Mutating a nanobody against a PAAR domain-containing protein

The target is a PAAR domain-containing protein from Betaproteobacteria.

Target sequence: MAQRPVIRKGDTTSHGGVVVTGDETVVIFGQPMARVGDQVTCPRCNGTHVIVEGIETTGSDRKTALEGMKTSCGATLIASQRFYQLG

Starting nanobody, numbered sequentially along the chain: QVQLVESGGGLVQAGGSLRLSCAASGNISSFNNMGWYRQTPGSQRELVATINNTRGSYAGNTNYVDSVKGRFTISGDNAKNTVYLQMSSLKPEDTAVYYCNLLDFNSYYNGLYNYWGQGTQVTVSS

Co-folded model of the target and the binder:
Amino acid sequence: MAQRPVIRKGDTTSHGGVVVTGDETVVIFGQPMARVGDQVTCPRCNGTHVIVEGIETTGSDRKTALEGMKTSCGATLIASQRFYQLG
Amino acid sequence: QVQLVESGGGLVQAGGSLRLSCAASGNISSFNNMGWYRQTPGSQRELVATINNTRGSYAGNTNYVDSVKGRFTISGDNAKNTVYLQMSSLKPEDTAVYYCNLLDFNSYYNGLYNYWGQGTQVTVSS
Repeated sequence: MAQRPVIRKGDTTSHGGVVVTGDETVVIFGQPMARVGDQVTCPRCNGTHVIVEGIETTGSDRKTALEGMKTSCGATLIASQRFYQLG
Repeated sequence: QVQLVESGGGLVQAGGSLRLSCAASGNISSFNNMGWYRQTPGSQRELVATINNTRGSYAGNTNYVDSVKGRFTISGDNAKNTVYLQMSSLKPEDTAVYYCNLLDFNSYYNGLYNYWGQGTQVTVSS
């Protein structure tokens, strides 16, 4: 499993949540790329949640979120594009 | 290293047209996206348009901010590593410095490289 799709604002989680922030200067098919610390909603787990897993990438202070990575409430991220991948 | 060179800015009357060009040079993967952002003094740089290069082709993968839809067209020439922004029906609120952007995905090195040009001024007079 060398590569996984990059997560963007608007992508969903296994709990039915939605990624609601991203890096507005890194736009992929019209949506900002998501990073560790970006906000996610969760209909199952009240409160504010964030992405907690990511990979190091060159030129970024914050780790890049990929499909299958976790939020603070234990949900997994689901990518809606499969062309741009890192890993 | 990648360099981006913008050209085509200038002064134009409202209702007029300009074509911006951005030529990229250097070692760029087949998985990149390019775009145009604009900025006025005292504001954050805002997205204008993007075009995605998928497997060495710019065909059909464009996105625009709502305020320019129907007026601006982004296109790419893969052979020249160049993207264009055709701006039509220009309005005074389009006045800004326009920056070319290249986002390069190099999965072999696990690299995500974000490059910016130095900007070109577009001024739309009424």

Every structure here, and every verdict on whether binding rises, falls or holds, is computed rather than measured.

Round 1 makes the binder mutations F31Y in CDR1 and F105Y in CDR3. F31 rests against target F83 and Y84, and F105 against target I28, Y84 and L86. What verdict describes the effect on binding?

Prediction: Decline. The starting design remains the parent sequence. Y31 loses target Y84, as does binder N32, while Y105 leaves target I28 and hydrogen-bonds to the Q85 backbone. The added hydroxyls may suit this largely hydrophobic patch poorly.

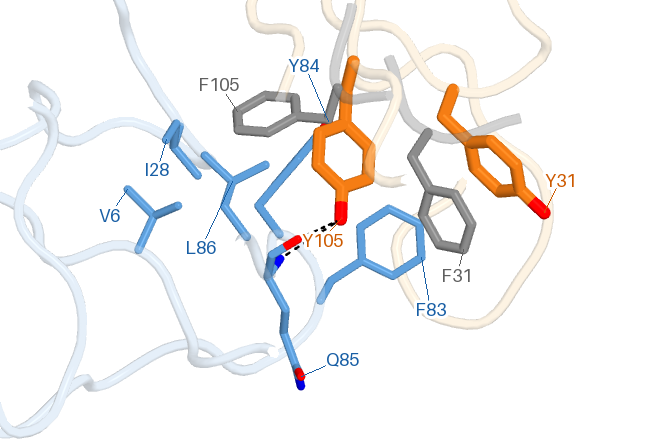
F31Y and F105Y near target I28, F83, Y84 and L86, with old side chains gray, new ones orange and target residues blue. Each close-up shows one of several predicted models, with close polar atoms joined by dashes; a bond that most other predictions lack is treated as absent in the text.

Round 2 tries F105N and L112G. F105 lies on target I28, Y84 and L86, and L112 on target M33. True or false: the nanobody becomes a weaker binder?

Prediction: True, much weaker, and the parent sequence stays. The variant cannot be placed reliably, plausibly because both mutations remove hydrophobic surface from CDR3.

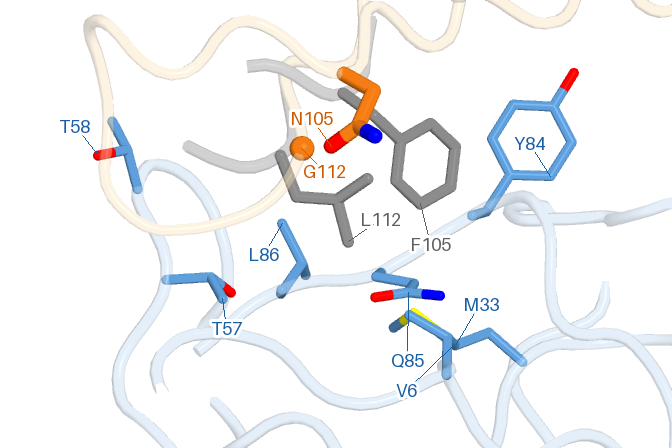
F105N and L112G overlaid on the parent's pose, near target M33, Y84 and L86.

Round 3 introduces L103A and N110D. L103 touches target V26, and N110 hydrogen-bonds to the backbone of target G87. Is binding expected to drop?

Prediction: Yes, sharply, so neither is kept. No dependable pose emerges. Alanine may be too short to reach V26, and aspartate's side chain cannot donate a hydrogen bond as asparagine's does.

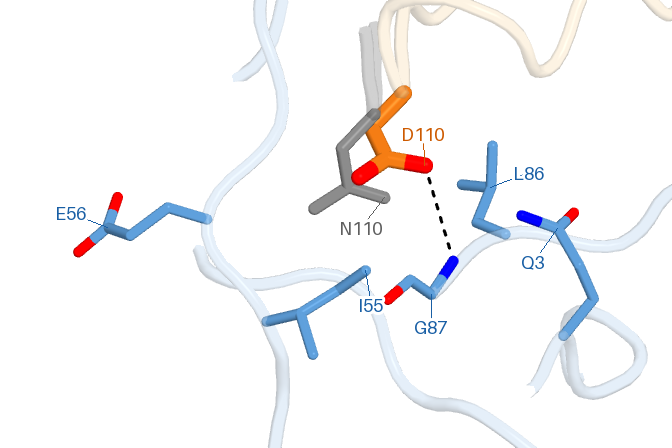
N110D near target E56, L86 and G87.

Round 4 pairs Y58A with F105I. Binder Y58, in CDR2, has no lasting target contact, while F105 meets target I28, Y84 and L86. Is it correct that this variant outperforms the parent sequence?

Prediction: Yes, it binds better and becomes the parent sequence. I105 keeps the same partners, A58 stays out of contact, and binder Y113 gains a hydrogen bond to target T58, although binder N32 loses its bond to Y84. A compact hydrophobe may fit position 105 better, but either mutation could be responsible.

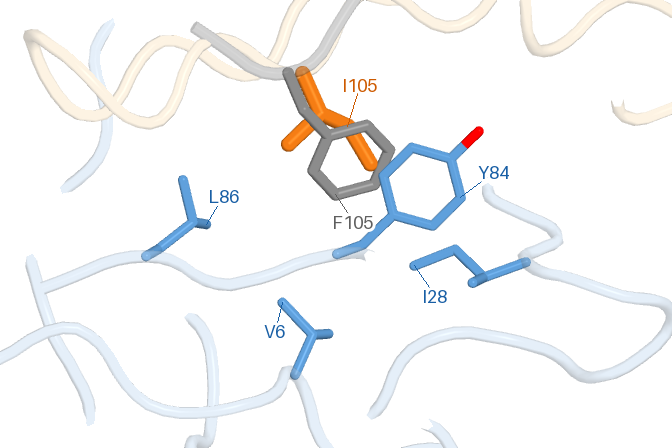
F105I among target V6, I28, Y84 and L86.

Round 5 tests N110D and N114F. N110 hydrogen-bonds to the target backbone at T58 and G87, and N114 does so at T25. What happens to binding?

Prediction: Decline. The loss is large and both are discarded. With no trustworthy pose, one can only suspect that the backbone-binding amides are missed.

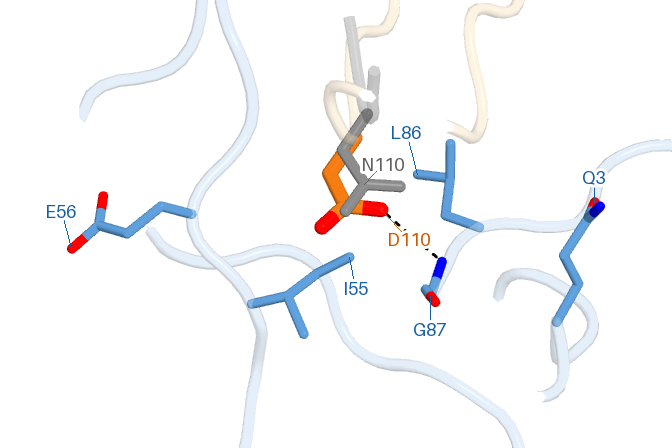
N110D beside target Q3, E56 and G87.

Round 6 combines L103W and N110M. L103 sits on target V26, and N110 bonds to target T58 and G87. True or false: these mutations weaken binding?

Prediction: True, greatly, and the parent sequence stands. The binding geometry is uncertain. Tryptophan may crowd V26, and methionine lacks the amide to bond with G87.

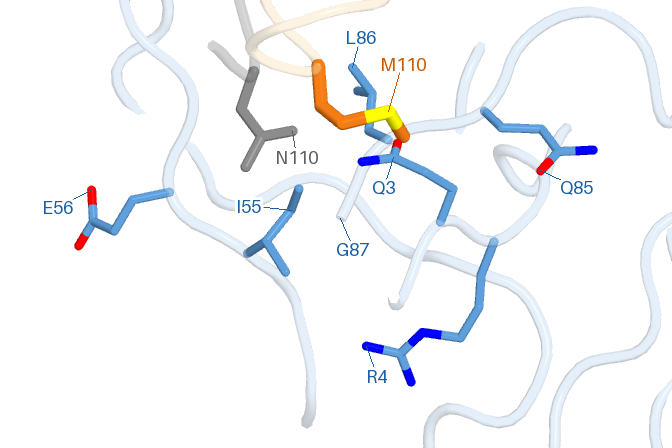
N110M overlaid on the parent's pose, near target Q3, L86 and G87.

Round 7 introduces S30G and A58Y, restoring the binder's original tyrosine. Neither S30 nor A58 touches the target consistently. Is binding expected to drop?

Prediction: Yes, it drops, and neither carries forward. The new residues also lack lasting contacts, so the interface offers no explanation.

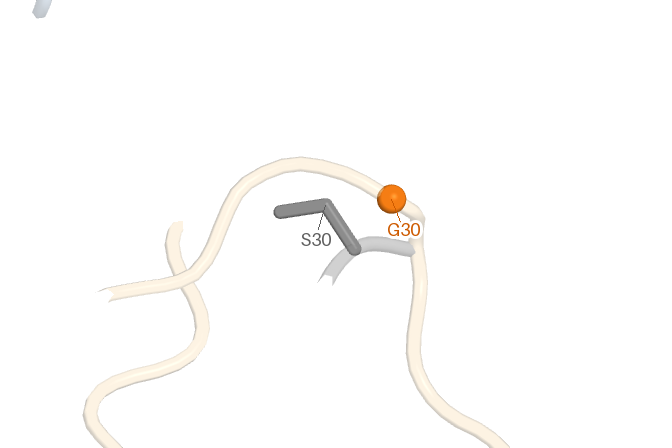
S30G, with no target residue near enough to draw.

Round 8 makes L103F and I105Y. L103 contacts target V26, and I105 contacts target I28, Y84 and L86. Does the variant outperform the parent sequence?

Prediction: No, it binds far worse and is dropped. No reliable complex is found. The rings may be too bulky together where aliphatic side chains fit.

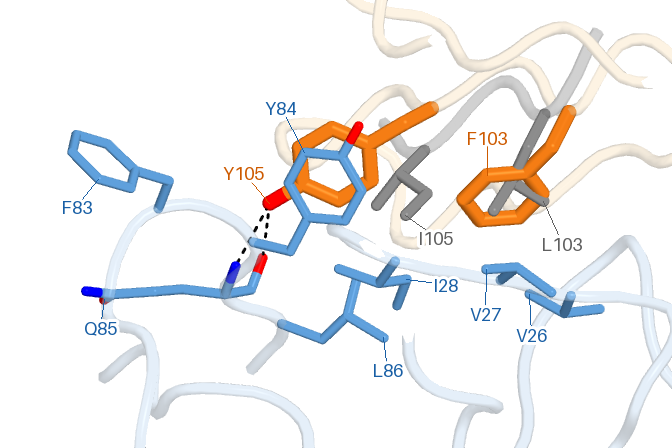
L103F and I105Y near target V26, I28, Y84 and L86.

Round 9 tries T50V and S107Y. T50 leans on target V27, while S107 grazes target Q3, Q85 and L86. Which word sums up the change in binding?

Prediction: Decline. It is steep, so the parent sequence stays. V50 shifts to target F29, Y107 lies against target Q85 and L86, and binder N33 loses its hydrogen bond to the target V27 backbone. The new packing may pull the binder out of alignment.

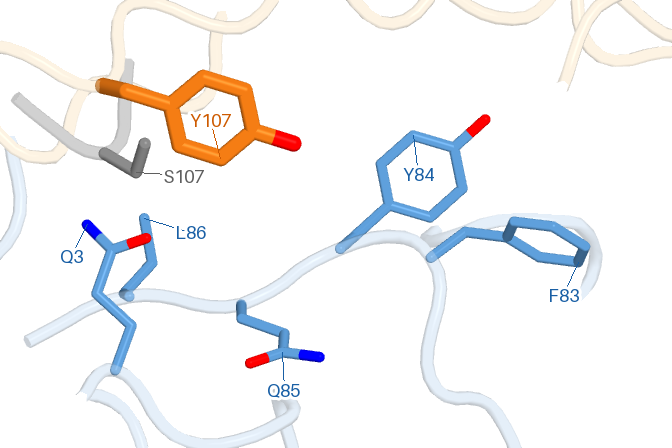
S107Y beside target Q3, Q85 and L86.

Round 10 pairs F31L with N52E. F31 has no persistent contact in the current parent, while N52 touches target F29 and hydrogen-bonds to target Y84. True or false: the nanobody becomes a weaker binder?

Prediction: False, it becomes stronger, and this is the new parent sequence. E52 keeps those contacts, packs against Y84 and adds a hydrogen bond to the F29 backbone, though binder Y113 loses its bond to target T58. L31 has no regular partner. Glutamate's longer reach is a plausible cause, but it is not tested alone.

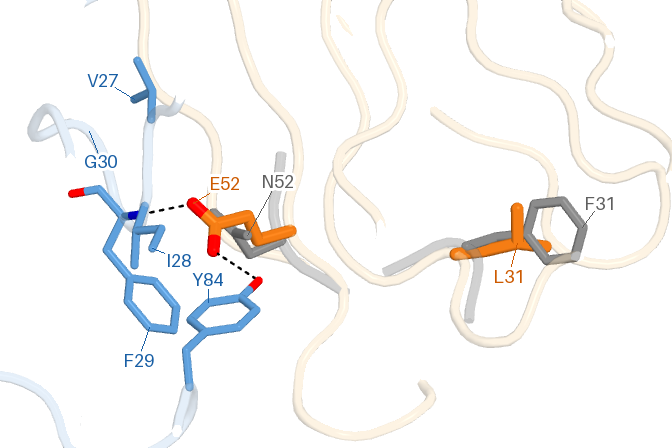
F31L and N52E near target F29, G30 and Y84.

Round 11 introduces T54E and N106D. T54 rests on target F83, and N106 just brushes target L86. Is binding expected to drop?

Prediction: No, it stays about level, and the parent sequence is retained. E54 loses F83, while D106 still brushes L86. The contact from position 54 seems dispensable here.

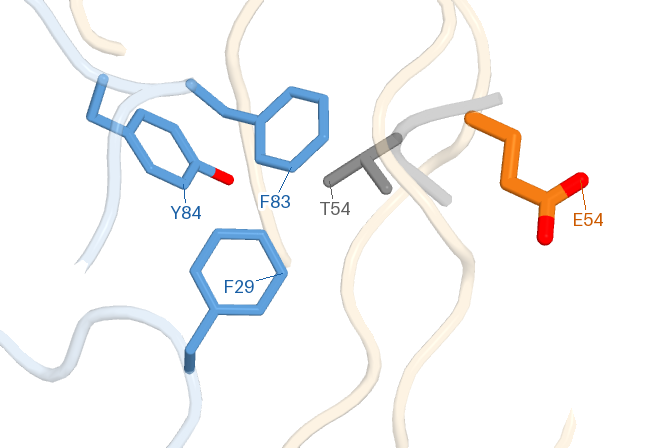
T54E near target F29, F83 and Y84.

Round 12 tests N33L and L112Y. Binder N33 hydrogen-bonds to the target V27 backbone, while L112 touches target M33 and T57 and pairs backbones with target T58. Is it correct that the variant outperforms its parent?

Prediction: No, it binds much worse and is set aside. Its pose is unresolved. Leucine cannot replace the amide's hydrogen bond, and tyrosine may fit position 112 poorly.

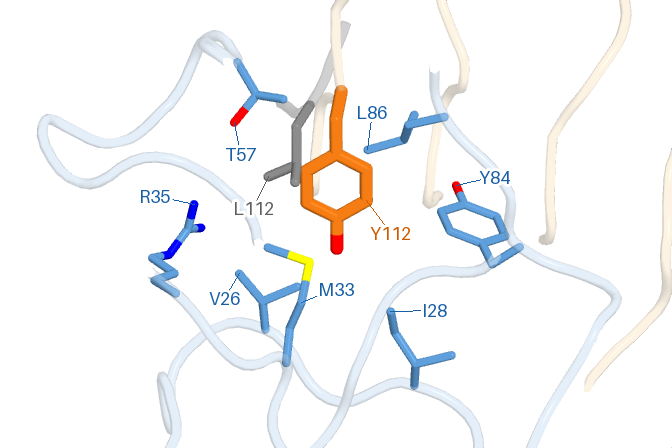
L112Y near target V26, M33 and T57.

Round 13 makes E52R and G111D. E52 packs against and hydrogen-bonds to target F29 and Y84, while G111 skims target T58 and L86. What verdict describes the binding consequence?

Prediction: Decline. The fall is large and neither is kept. R52 still touches F29 but loses the hydrogen bonds, while D111 gains one to target T58. Arginine, a donor, probably cannot stand in for an acceptor at position 52.

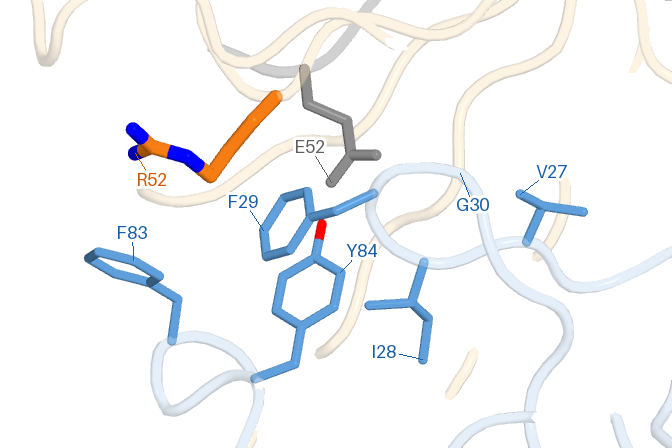
E52R near target F29, F83 and Y84.

Round 14 lengthens the binder's amides with N110Q and N114Q. N110 bonds to the target backbone at T58 and G87, and N114 at T25. True or false: binding weakens?

Prediction: True, by a wide margin, so the parent sequence stands. Q114 keeps its bond, and Q110 holds T58 and still touches G87 but no longer hydrogen-bonds to it. Side-chain length may therefore matter as much as the amide itself.

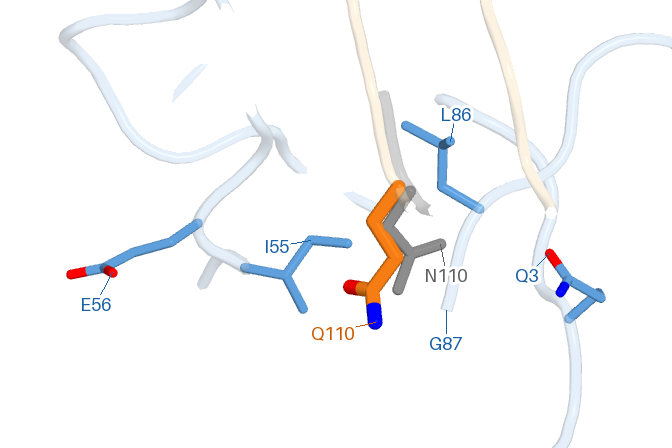
N110Q beside target E56, L86 and G87.

Round 15 introduces S30G and R55S. Neither binder residue has a lasting target contact in the current parent. Is binding expected to drop?

Prediction: No, it rises, and the variant becomes the parent sequence. G30 and S55 stay out of steady contact, but binder L31 now meets target Y84. The effect may be indirect, through loop shape. S30G also features in the decline of round 7, so it is not clearly helpful by itself.

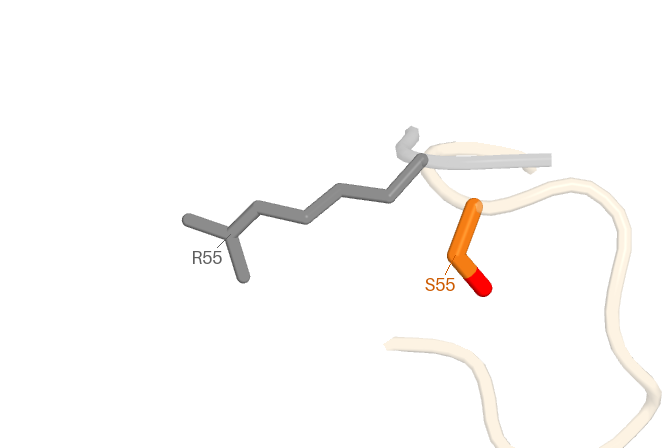
R55S, with no target residue near enough to draw.

Round 16 combines E52Y and N110G. E52 hydrogen-bonds to target F29 and Y84, and N110 to target T58 and G87. Does this variant outperform the parent sequence?

Prediction: No, it binds far worse and is discarded. No convincing pose is found. Tyrosine may be too bulky for glutamate's place, and glycine has no side chain to offer G87.

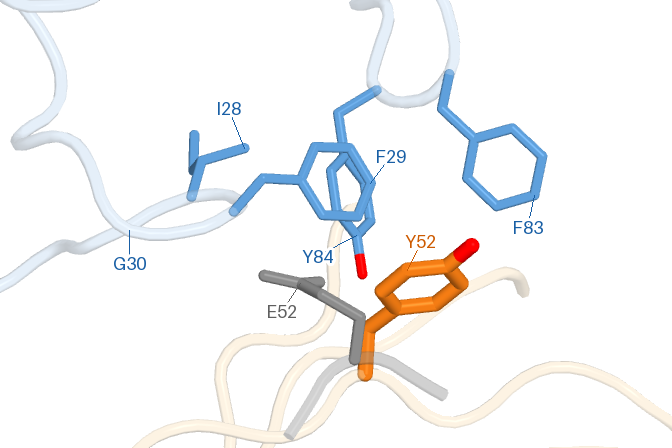
E52Y near target F29, F83 and Y84.

Round 17 tries N33D and I105A. Binder N33 bonds to the target V27 backbone, and I105 now lies on target Y84 and L86. How does binding respond?

Prediction: Decline. It is severe, and the parent sequence stays. The variant has no settled placement. Aspartate may remove a needed hydrogen-bond donor, and alanine may leave the hydrophobic patch underfilled.

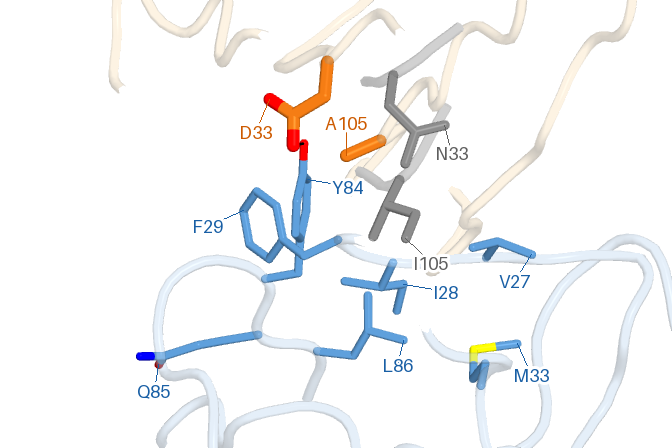
N33D and I105A near target V27, Y84 and L86.

Round 18 pairs L112Y with Y113K. L112 touches target M33 and T57 and pairs backbones with T58, while Y113 covers target T58 and G59. True or false: these mutations weaken binding?

Prediction: True, greatly, so neither is kept. Y112 leaves T57 and gains target V26, G59 and a hydrogen bond to S60, but K113 makes no lasting contact. Binder L31 and I105 lose target Y84 and L86, respectively. The gains apparently cannot offset the lost packing.

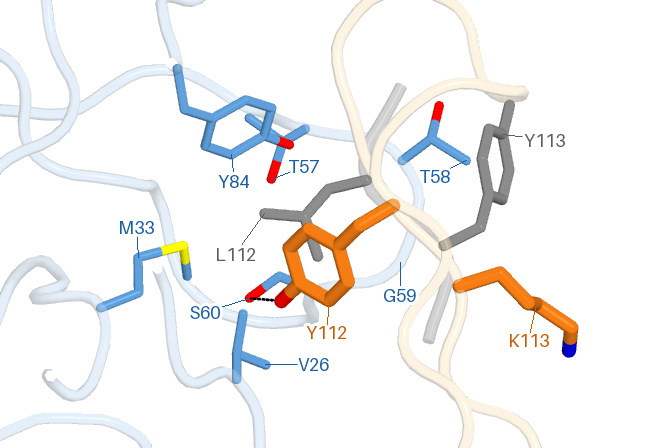
L112Y and Y113K near target M33, T58, G59 and S60.

The best design is the round 15 variant, which carries S30G, F31L, N52E, R55S, Y58A and F105I. It is predicted to bind far better than the start, with a confidently modelled interface.

Final sequence: QVQLVESGGGLVQAGGSLRLSCAASGNISGLNNMGWYRQTPGSQRELVATIENTSGSAAGNTNYVDSVKGRFTISGDNAKNTVYLQMSSLKPEDTAVYYCNLLDINSYYNGLYNYWGQGTQVTVSS

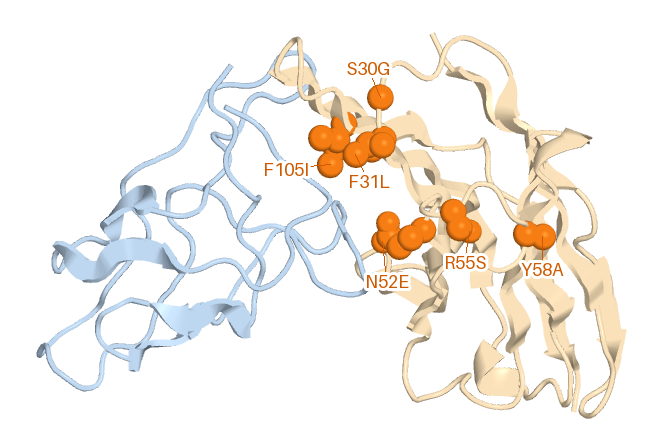
The final complex, with the target pale blue, the binder pale orange and side chains that differ from the start as orange spheres.

Because the mutations come in pairs, lessons about single positions are inferences. The predictions favor a binder that hydrogen-bonds to the backbone of the target's loops: N33 to target V27, N110 to G87, N114 to T25, and E52 to F29, with E52 also bonding to target Y84. The binder's backbone at 110 and 112 pairs with that of target T58. Around these bonds, they favor medium-sized aliphatic side chains, with L31 on target F83 and Y84, L103 on V26, I105 on Y84 and L86, and L112 on M33 and T57, plus the ring of Y113 over T58 and G59. Small residues are accommodated at binder positions 30, 55 and 58, outside the contacts. The predictions argue against replacing the asparagines at 33, 110 and 114, against arginine or tyrosine at 52 or lysine at 113, and against very small or aromatic side chains at 103, 105 and 112.